Side-chain edits in a minibinder against a cupin domain protein

The target is a cupin domain-containing protein from Pseudomonadota.

Target sequence: MLVTRRRVVTAHKNNRAIVASDVELPMETIPGVKGFTICDMWAAADIQLPDDGELREYPWFFPPVGGFRCTHLVLDANTEANHEELQPGEDDGKPSALSEMTDKPGMHRSATVDAGYIVSGSVVCELDDGETMTLHAGDTFIQGGTIHAWSNPFDEPCHIFAVSVGAKHALVEGH

Starting binder: SEEELDELYKVYKKFMKEYRKKNPKLPEPNKLYDLFIEYALKELPDFPDAFLEKLAKYIVMFAL

Modelled complex:
Amino acid sequence: MLVTRRRVVTAHKNNRAIVASDVELPMETIPGVKGFTICDMWAAADIQLPDDGELREYPWFFPPVGGFRCTHLVLDANTEANHEELQPGEDDGKPSALSEMTDKPGMHRSATVDAGYIVSGSVVCELDDGETMTLHAGDTFIQGGTIHAWSNPFDEPCHIFAVSVGAKHALVEGH
Amino acid sequence: SEEELDELYKVYKKFMKEYRKKNPKLPEPNKLYDLFIEYALKELPDFPDAFLEKLAKYIVMFAL
Repeated sequence: MLVTRRRVVTAHKNNRAIVASDVELPMETIPGVKGFTICDMWAAADIQLPDDGELREYPWFFPPVGGFRCTHLVLDANTEANHEELQPGEDDGKPSALSEMTDKPGMHRSATVDAGYIVSGSVVCELDDGETMTLHAGDTFIQGGTIHAWSNPFDEPCHIFAVSVGAKHALVEGH
Repeated sequence: SEEELDELYKVYKKFMKEYRKKNPKLPEPNKLYDLFIEYALKELPDFPDAFLEKLAKYIVMFAL
């Protein structure tokens, strides 16, 4: 049975406020990523109002400057930080060369400011130098383009609603 | 389909293995997406472009 999230979009028709769409969106698994499911709810760039409520997306997951994406993420209970490496048999059993050559294996950053809310459950965020924080249901976070990894070492799934806003970021190449 | 998802993920792993041999650092995620989608479109010409474009953004974002 698919888990869904309702998404309602309001917009304009003849300069009047309307419900442009009201749909159930599926939560989806991601190939090669264990313990995460995502609902990709909306994305927009080059925003002009009034609009007609049509999705005018950009090609990437992360928004361009001034654009945004909103998502609902679920991290399964007992999910470790995603340290996905190349296939062990492909990398001869040594620590991945890719892992050794990056500053923070299994961690990433994006040219975004992310505003998020913990809907239920709890989650751990790891930053630089082993610094961590734990967030619980009802907590809000703002991530200013920081390198991070998420994990859920607890016995309940964690549900997170987040909006990512594209930003210039001097530490991210090409941004 | 599940078969198409598996094939796309295998193409991603091949791309990453080849990329890693030439490049010691990963580029930022949107750049990695641009590189991967170009590769995937060539490797899987019979797949609908919209299917590849959608799933590649999730694979690159989360599977690295």

All structures are predicted, and each judgment of binding is computed from their interfaces rather than measured.

Round 1. K17Y changes a binder lysine in helix 1 with no steady target contact, and F62L a helix 3 ring resting on target Ile30, Val33, Ile38 and Phe61. The pair appears to have little effect on predicted binding, so the starting design remains the baseline. In a shifted pose, Tyr17 meets target Pro88, and Leu62 meets target Ile30, Val33 and Phe36. Gains may be offsetting losses.

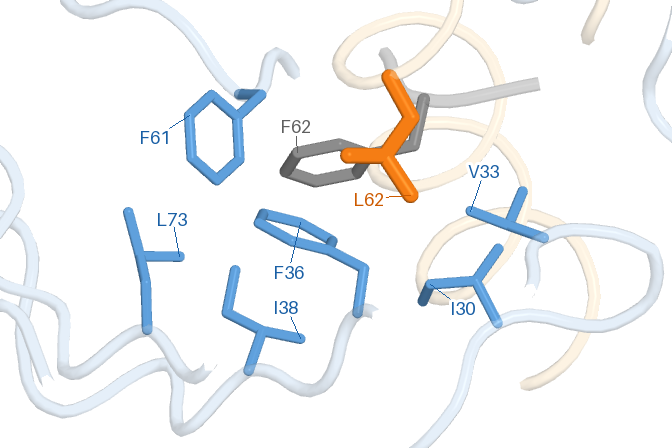
F62L beside target Ile30, Val33, Phe36 and Ile38, with the old side chain gray, the new one orange and target residues blue. These views use one predicted model apiece and draw its polar contacts as dashes; only those that persist from model to model count as bonds in the text.

Round 2. P24K and L26A alter binder loop residues that graze target Met101 and Leu98, respectively. As a result, predicted affinity decreases, and both edits are dropped. The variant cannot be reliably placed on the target. Such faint contacts hardly explain this, so the loop's shape may matter.

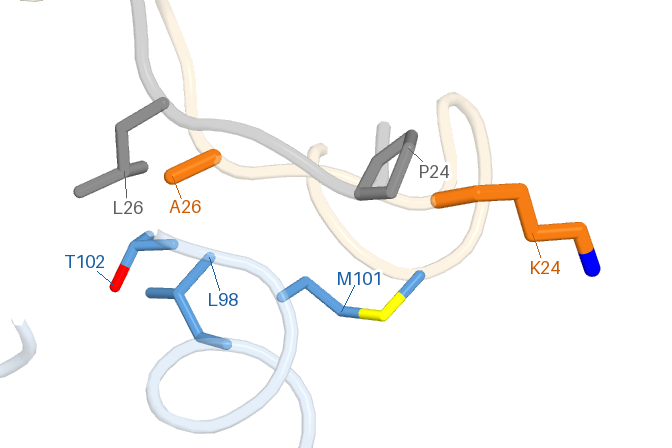
P24K and L26A, overlaid on the baseline pose, near target Leu98 and Met101.

Round 3. L5K replaces a helix 1 leucine lying against target Pro31. The modelled interface is plausibly more stable, and L5K enters the baseline. Lys5 keeps that contact, forms a salt bridge with target Glu28, and hydrogen-bonds to the backbone and side chain of target Thr29. The pose shifts, letting binder Glu2 bond to the same threonine. Lysine probably suits this spot because its hydrocarbon stem covers the proline while its charged tip reaches polar partners.

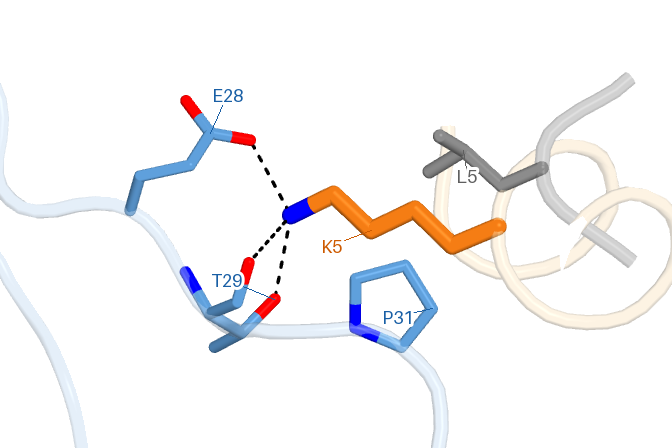
L5K with target Glu28, Thr29 and Pro31.

Round 4. E28R and D34P replace binder residues that hydrogen-bond to target His175 and Trp60, respectively. With these edits, predicted affinity falls sharply, and the baseline stands. No dependable pose emerges. Proline may distort helix 2, but the loop's charge reversal could also be responsible.

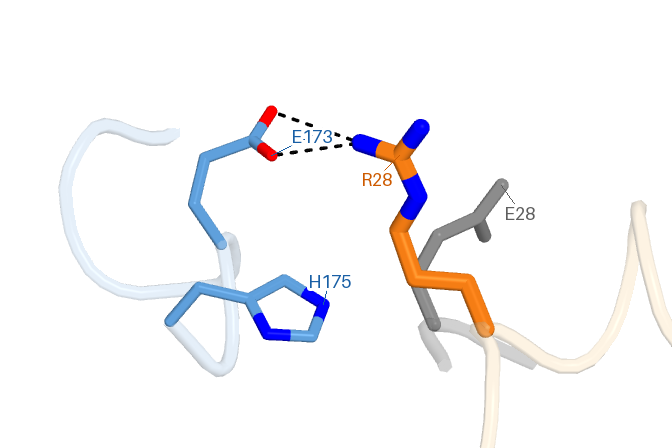
E28R near target Glu173 and His175.

Round 5. K57R changes a helix 3 lysine that pairs with target Glu57, touches target Phe61 and sits near the target's positive Arg69. Engineered into the baseline, it roughly preserves predicted binding and is not kept. Arg57 adds a salt bridge to target Asp40 and contacts with target Pro59 and Trp60. The persisting repulsion from Arg69 may limit their value.

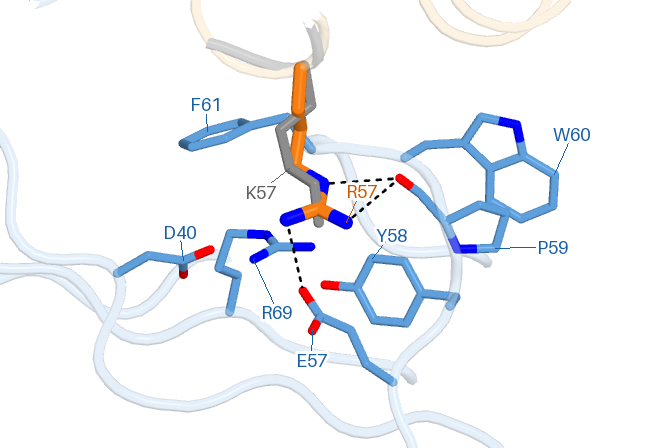
K57R among target Asp40, Glu57, Phe61 and Arg69.

Round 6. Y33W enlarges a helix 2 ring lying on target Pro59 and Trp60, while K57L removes the binder's salt bridge to target Glu57. Together they appear to impair predicted binding severely and are discarded. The binder's placement becomes uncertain. Tryptophan may crowd its neighbors, or leucine may suit the charged patch poorly.

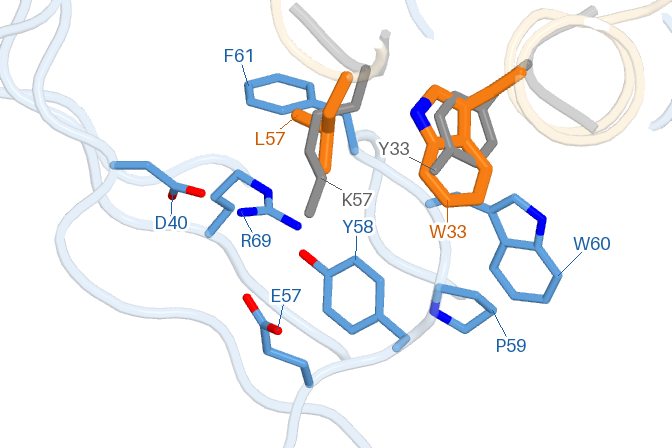
Y33W and K57L with target Glu57, Pro59, Trp60 and Phe61.

Round 7. L26P changes a loop leucine now resting on target Leu98 and Met101. N30S shortens a helix 2 asparagine that touches target Trp60 and hydrogen-bonds to the backbone of target Phe62. As a result of the pair, computed affinity decreases steeply, and neither is retained. No trustworthy pose remains. Serine may fall short of that backbone, or proline may bend the loop.

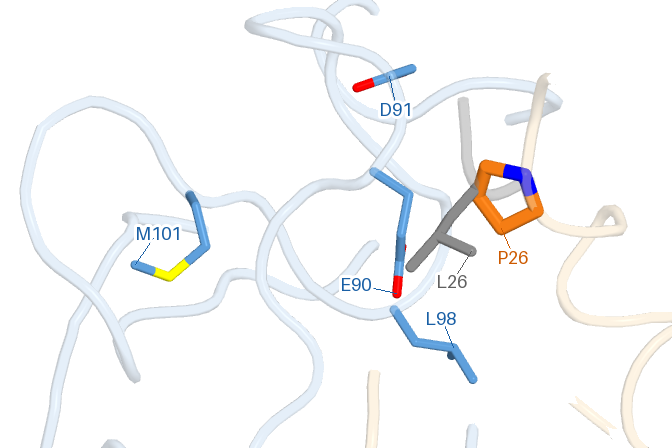
L26P near target Leu98 and Met101.

Round 8. Y58S removes a helix 3 ring that contacts target Glu28, Ile30, Ile38, Asp40 and Phe61, with a hydrogen bond to Asp40. The modelled interface is plausibly less stable, so tyrosine stays. The pose shifts, and Ser58 reaches only target Ile30. Serine offers a hydroxyl but is probably too small to fill the site.

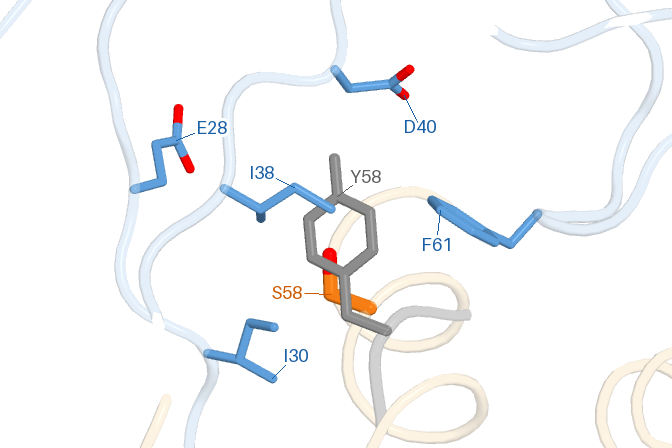
Y58S with target Ile30, Ile38, Asp40 and Phe61.

Round 9. Y58V swaps the same broadly packed tyrosine for a small hydrophobic residue. With this edit, expected affinity falls, and the baseline is unchanged. Val58 touches only target Ile30 and Phe61 in an altered pose. Taken with serine, this suggests that the site needs the reach of a large side chain.

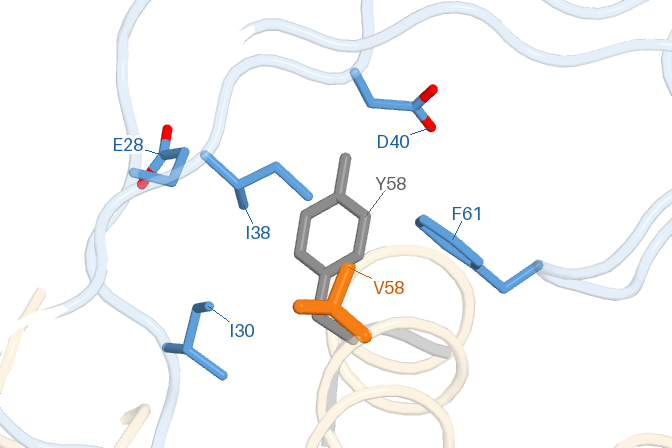
Y58V with target Ile30, Ile38, Asp40 and Phe61.

Round 10. R20F replaces a helix 1 arginine touching target Ala97, and N30V removes the amide bonded to the backbone of target Phe62. Built into the baseline, they greatly loosen predicted binding and are set aside. The complex has no reliable arrangement. As in round 7, losing binder Asn30 is a plausible cause, though neither round isolates it.

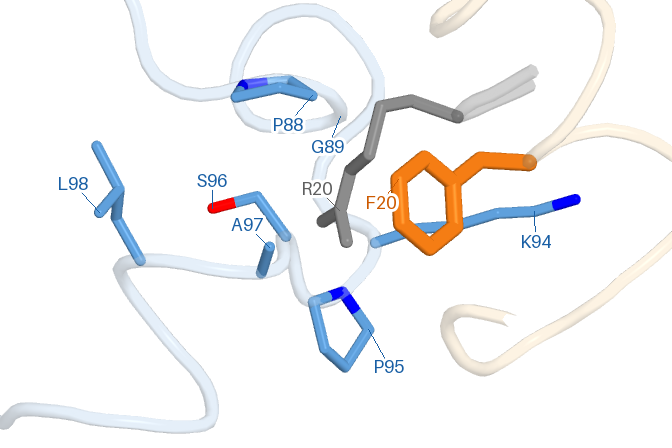
R20F near target Ser96, Ala97 and Leu98.

Round 11. D34F replaces the helix 2 aspartate that hydrogen-bonds to target Trp60. The predicted interface is plausibly weaker, so aspartate stays. Phe34 lies against target Pro59 and Trp60 but cannot make that bond, and binder Tyr58 loses its bond to target Asp40. Added packing seems not to repay the lost polar contacts.

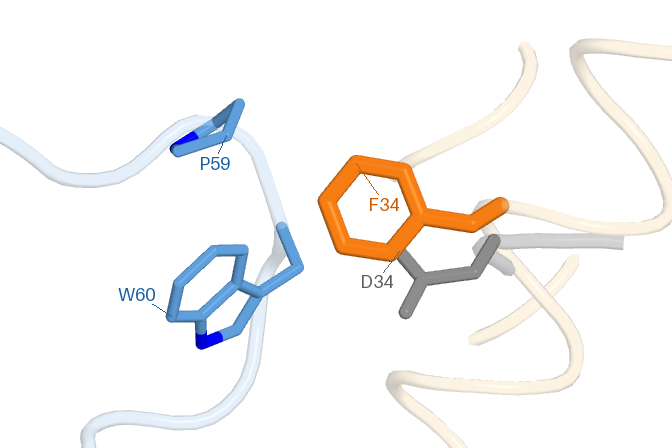
D34F beside target Pro59 and Trp60.

Round 12. K57Q neutralizes the binder lysine near target Glu57 and Arg69, and A63F enlarges a helix 3 alanine that brushes target Leu98. As a result, predicted affinity increases, and both join the baseline. Gln57 hydrogen-bonds to the backbone of target Pro59 and rests on target Trp60 and Phe61, while Phe63 reaches target Val33 and Leu98. As the pose shifts, binder Lys54 trades target Glu28 for Asp40 and Glu57, itself nearing Arg69, and binder Tyr58 loses its hydrogen bond. Rearranged polar contacts, added hydrophobic packing or both may explain the gain.

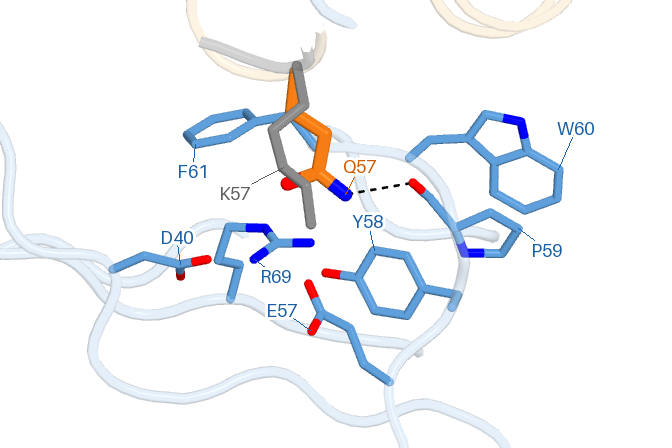
K57Q among target Glu57, Pro59, Trp60, Phe61 and Arg69.

Round 13. K17H changes the helix 1 lysine that lacks a steady target partner. The modelled interface is plausibly as stable as before, and the edit is not adopted. His17 finds no lasting partner either, suggesting that this position contributes little.

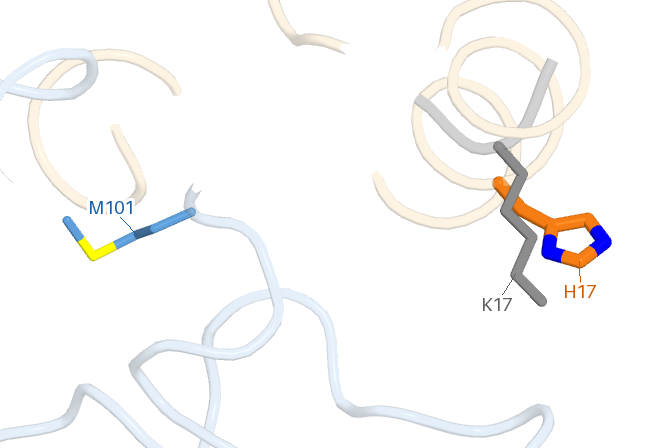
K17H with target Met101.

Round 14. Y12R changes a helix 1 tyrosine with no consistent target contact, while Y58V removes the ring spanning target Ile30, Ile38 and Phe61. With both, predicted affinity falls steeply, and the baseline stands. No credible pose is found. Y58V was already unfavorable alone, and Y12R may add to the damage by disturbing the binder's fold.

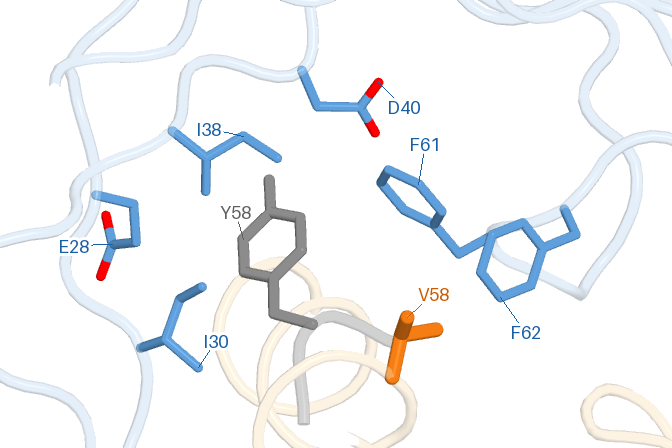
Y58V, overlaid on the baseline pose, with target Ile30, Ile38 and Phe61.

Round 15. L55N and L64S replace binder leucines that touch target Pro31 from helix 3 and target His108 from the chain's end. Engineered into the baseline, they tighten predicted binding and are kept. Asn55 still meets Pro31, while Ser64 only skims target Phe62 and His108. Binder Glu2 gains packing against target Thr29, but binder Lys5 loses its salt bridge. These contacts do not readily explain the gain.

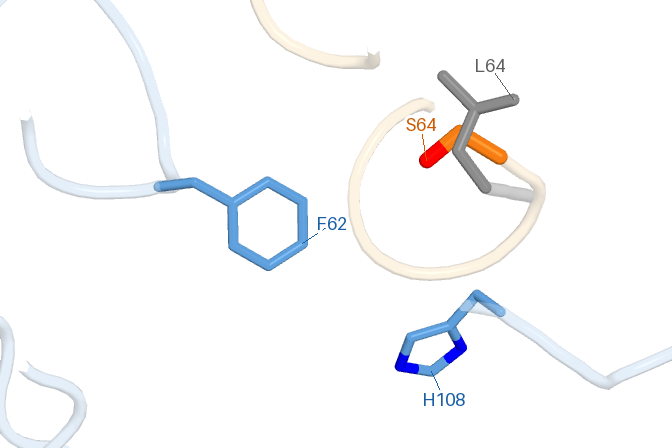
L64S near target Phe62 and His108.

Round 16. N30F and Q57D replace binder amides that hydrogen-bond to the target backbone at Phe62 and Pro59, respectively. The pair appears to impair predicted binding greatly and is rejected. Phe30 lies on target Trp60 and Phe62 without hydrogen bonds, Asp57 bonds to the backbone of target Phe61, and binder Glu28 and Pro29 lose contacts. The ring may displace the adjoining binder loop, or aspartate may be repelled by target Asp40 and Glu57.

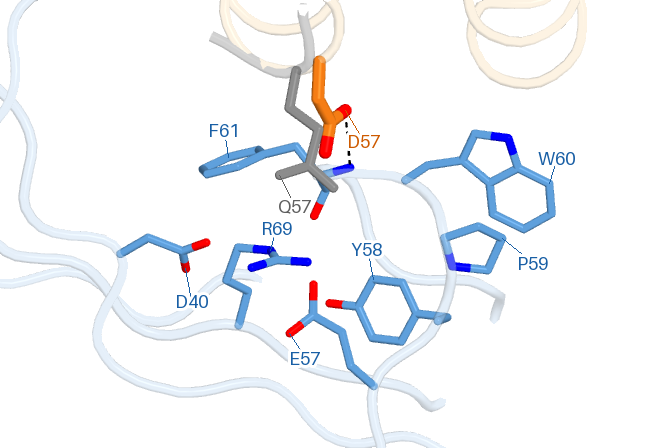
Q57D among target Asp40, Glu57, Pro59 and Phe61.

The best design carries L5K, L55N, K57Q, A63F and L64S, and is predicted to bind far better than the start.

Final sequence: SEEEKDELYKVYKKFMKEYRKKNPKLPEPNKLYDLFIEYALKELPDFPDAFLEKNAQYIVMFFS

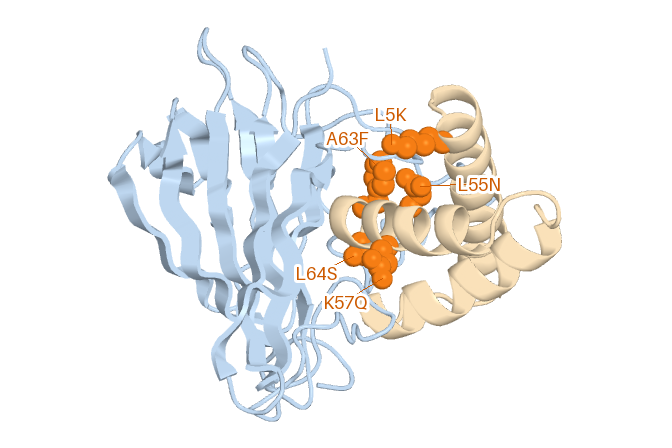
The final complex, with the target pale blue, the binder pale orange and side chains that differ from the start as orange spheres.

The predictions favor a binder that covers target Ile30, Val33, Ile38 and Phe61 with large hydrophobic side chains, here Tyr58, Met61, Phe62 and Phe63 of helix 3. The evidence is clearest for binder Tyr58, whose bulk seems more important than its hydrogen bond.

Along the target loop from Pro59 to Phe62, they favor hydrogen-bonding partners: binder Asp34 and, on evidence from paired edits, Asn30 and Gln57. Lysine at binder position 5 suits target Thr29 and Pro31, while binder positions 55 and 64 can be polar.

They argue against shrinking binder Tyr58 or trading binder Asp34 for a hydrophobic ring. Less certainly, they also disfavor replacing binder Asn30 or altering the loop that precedes it.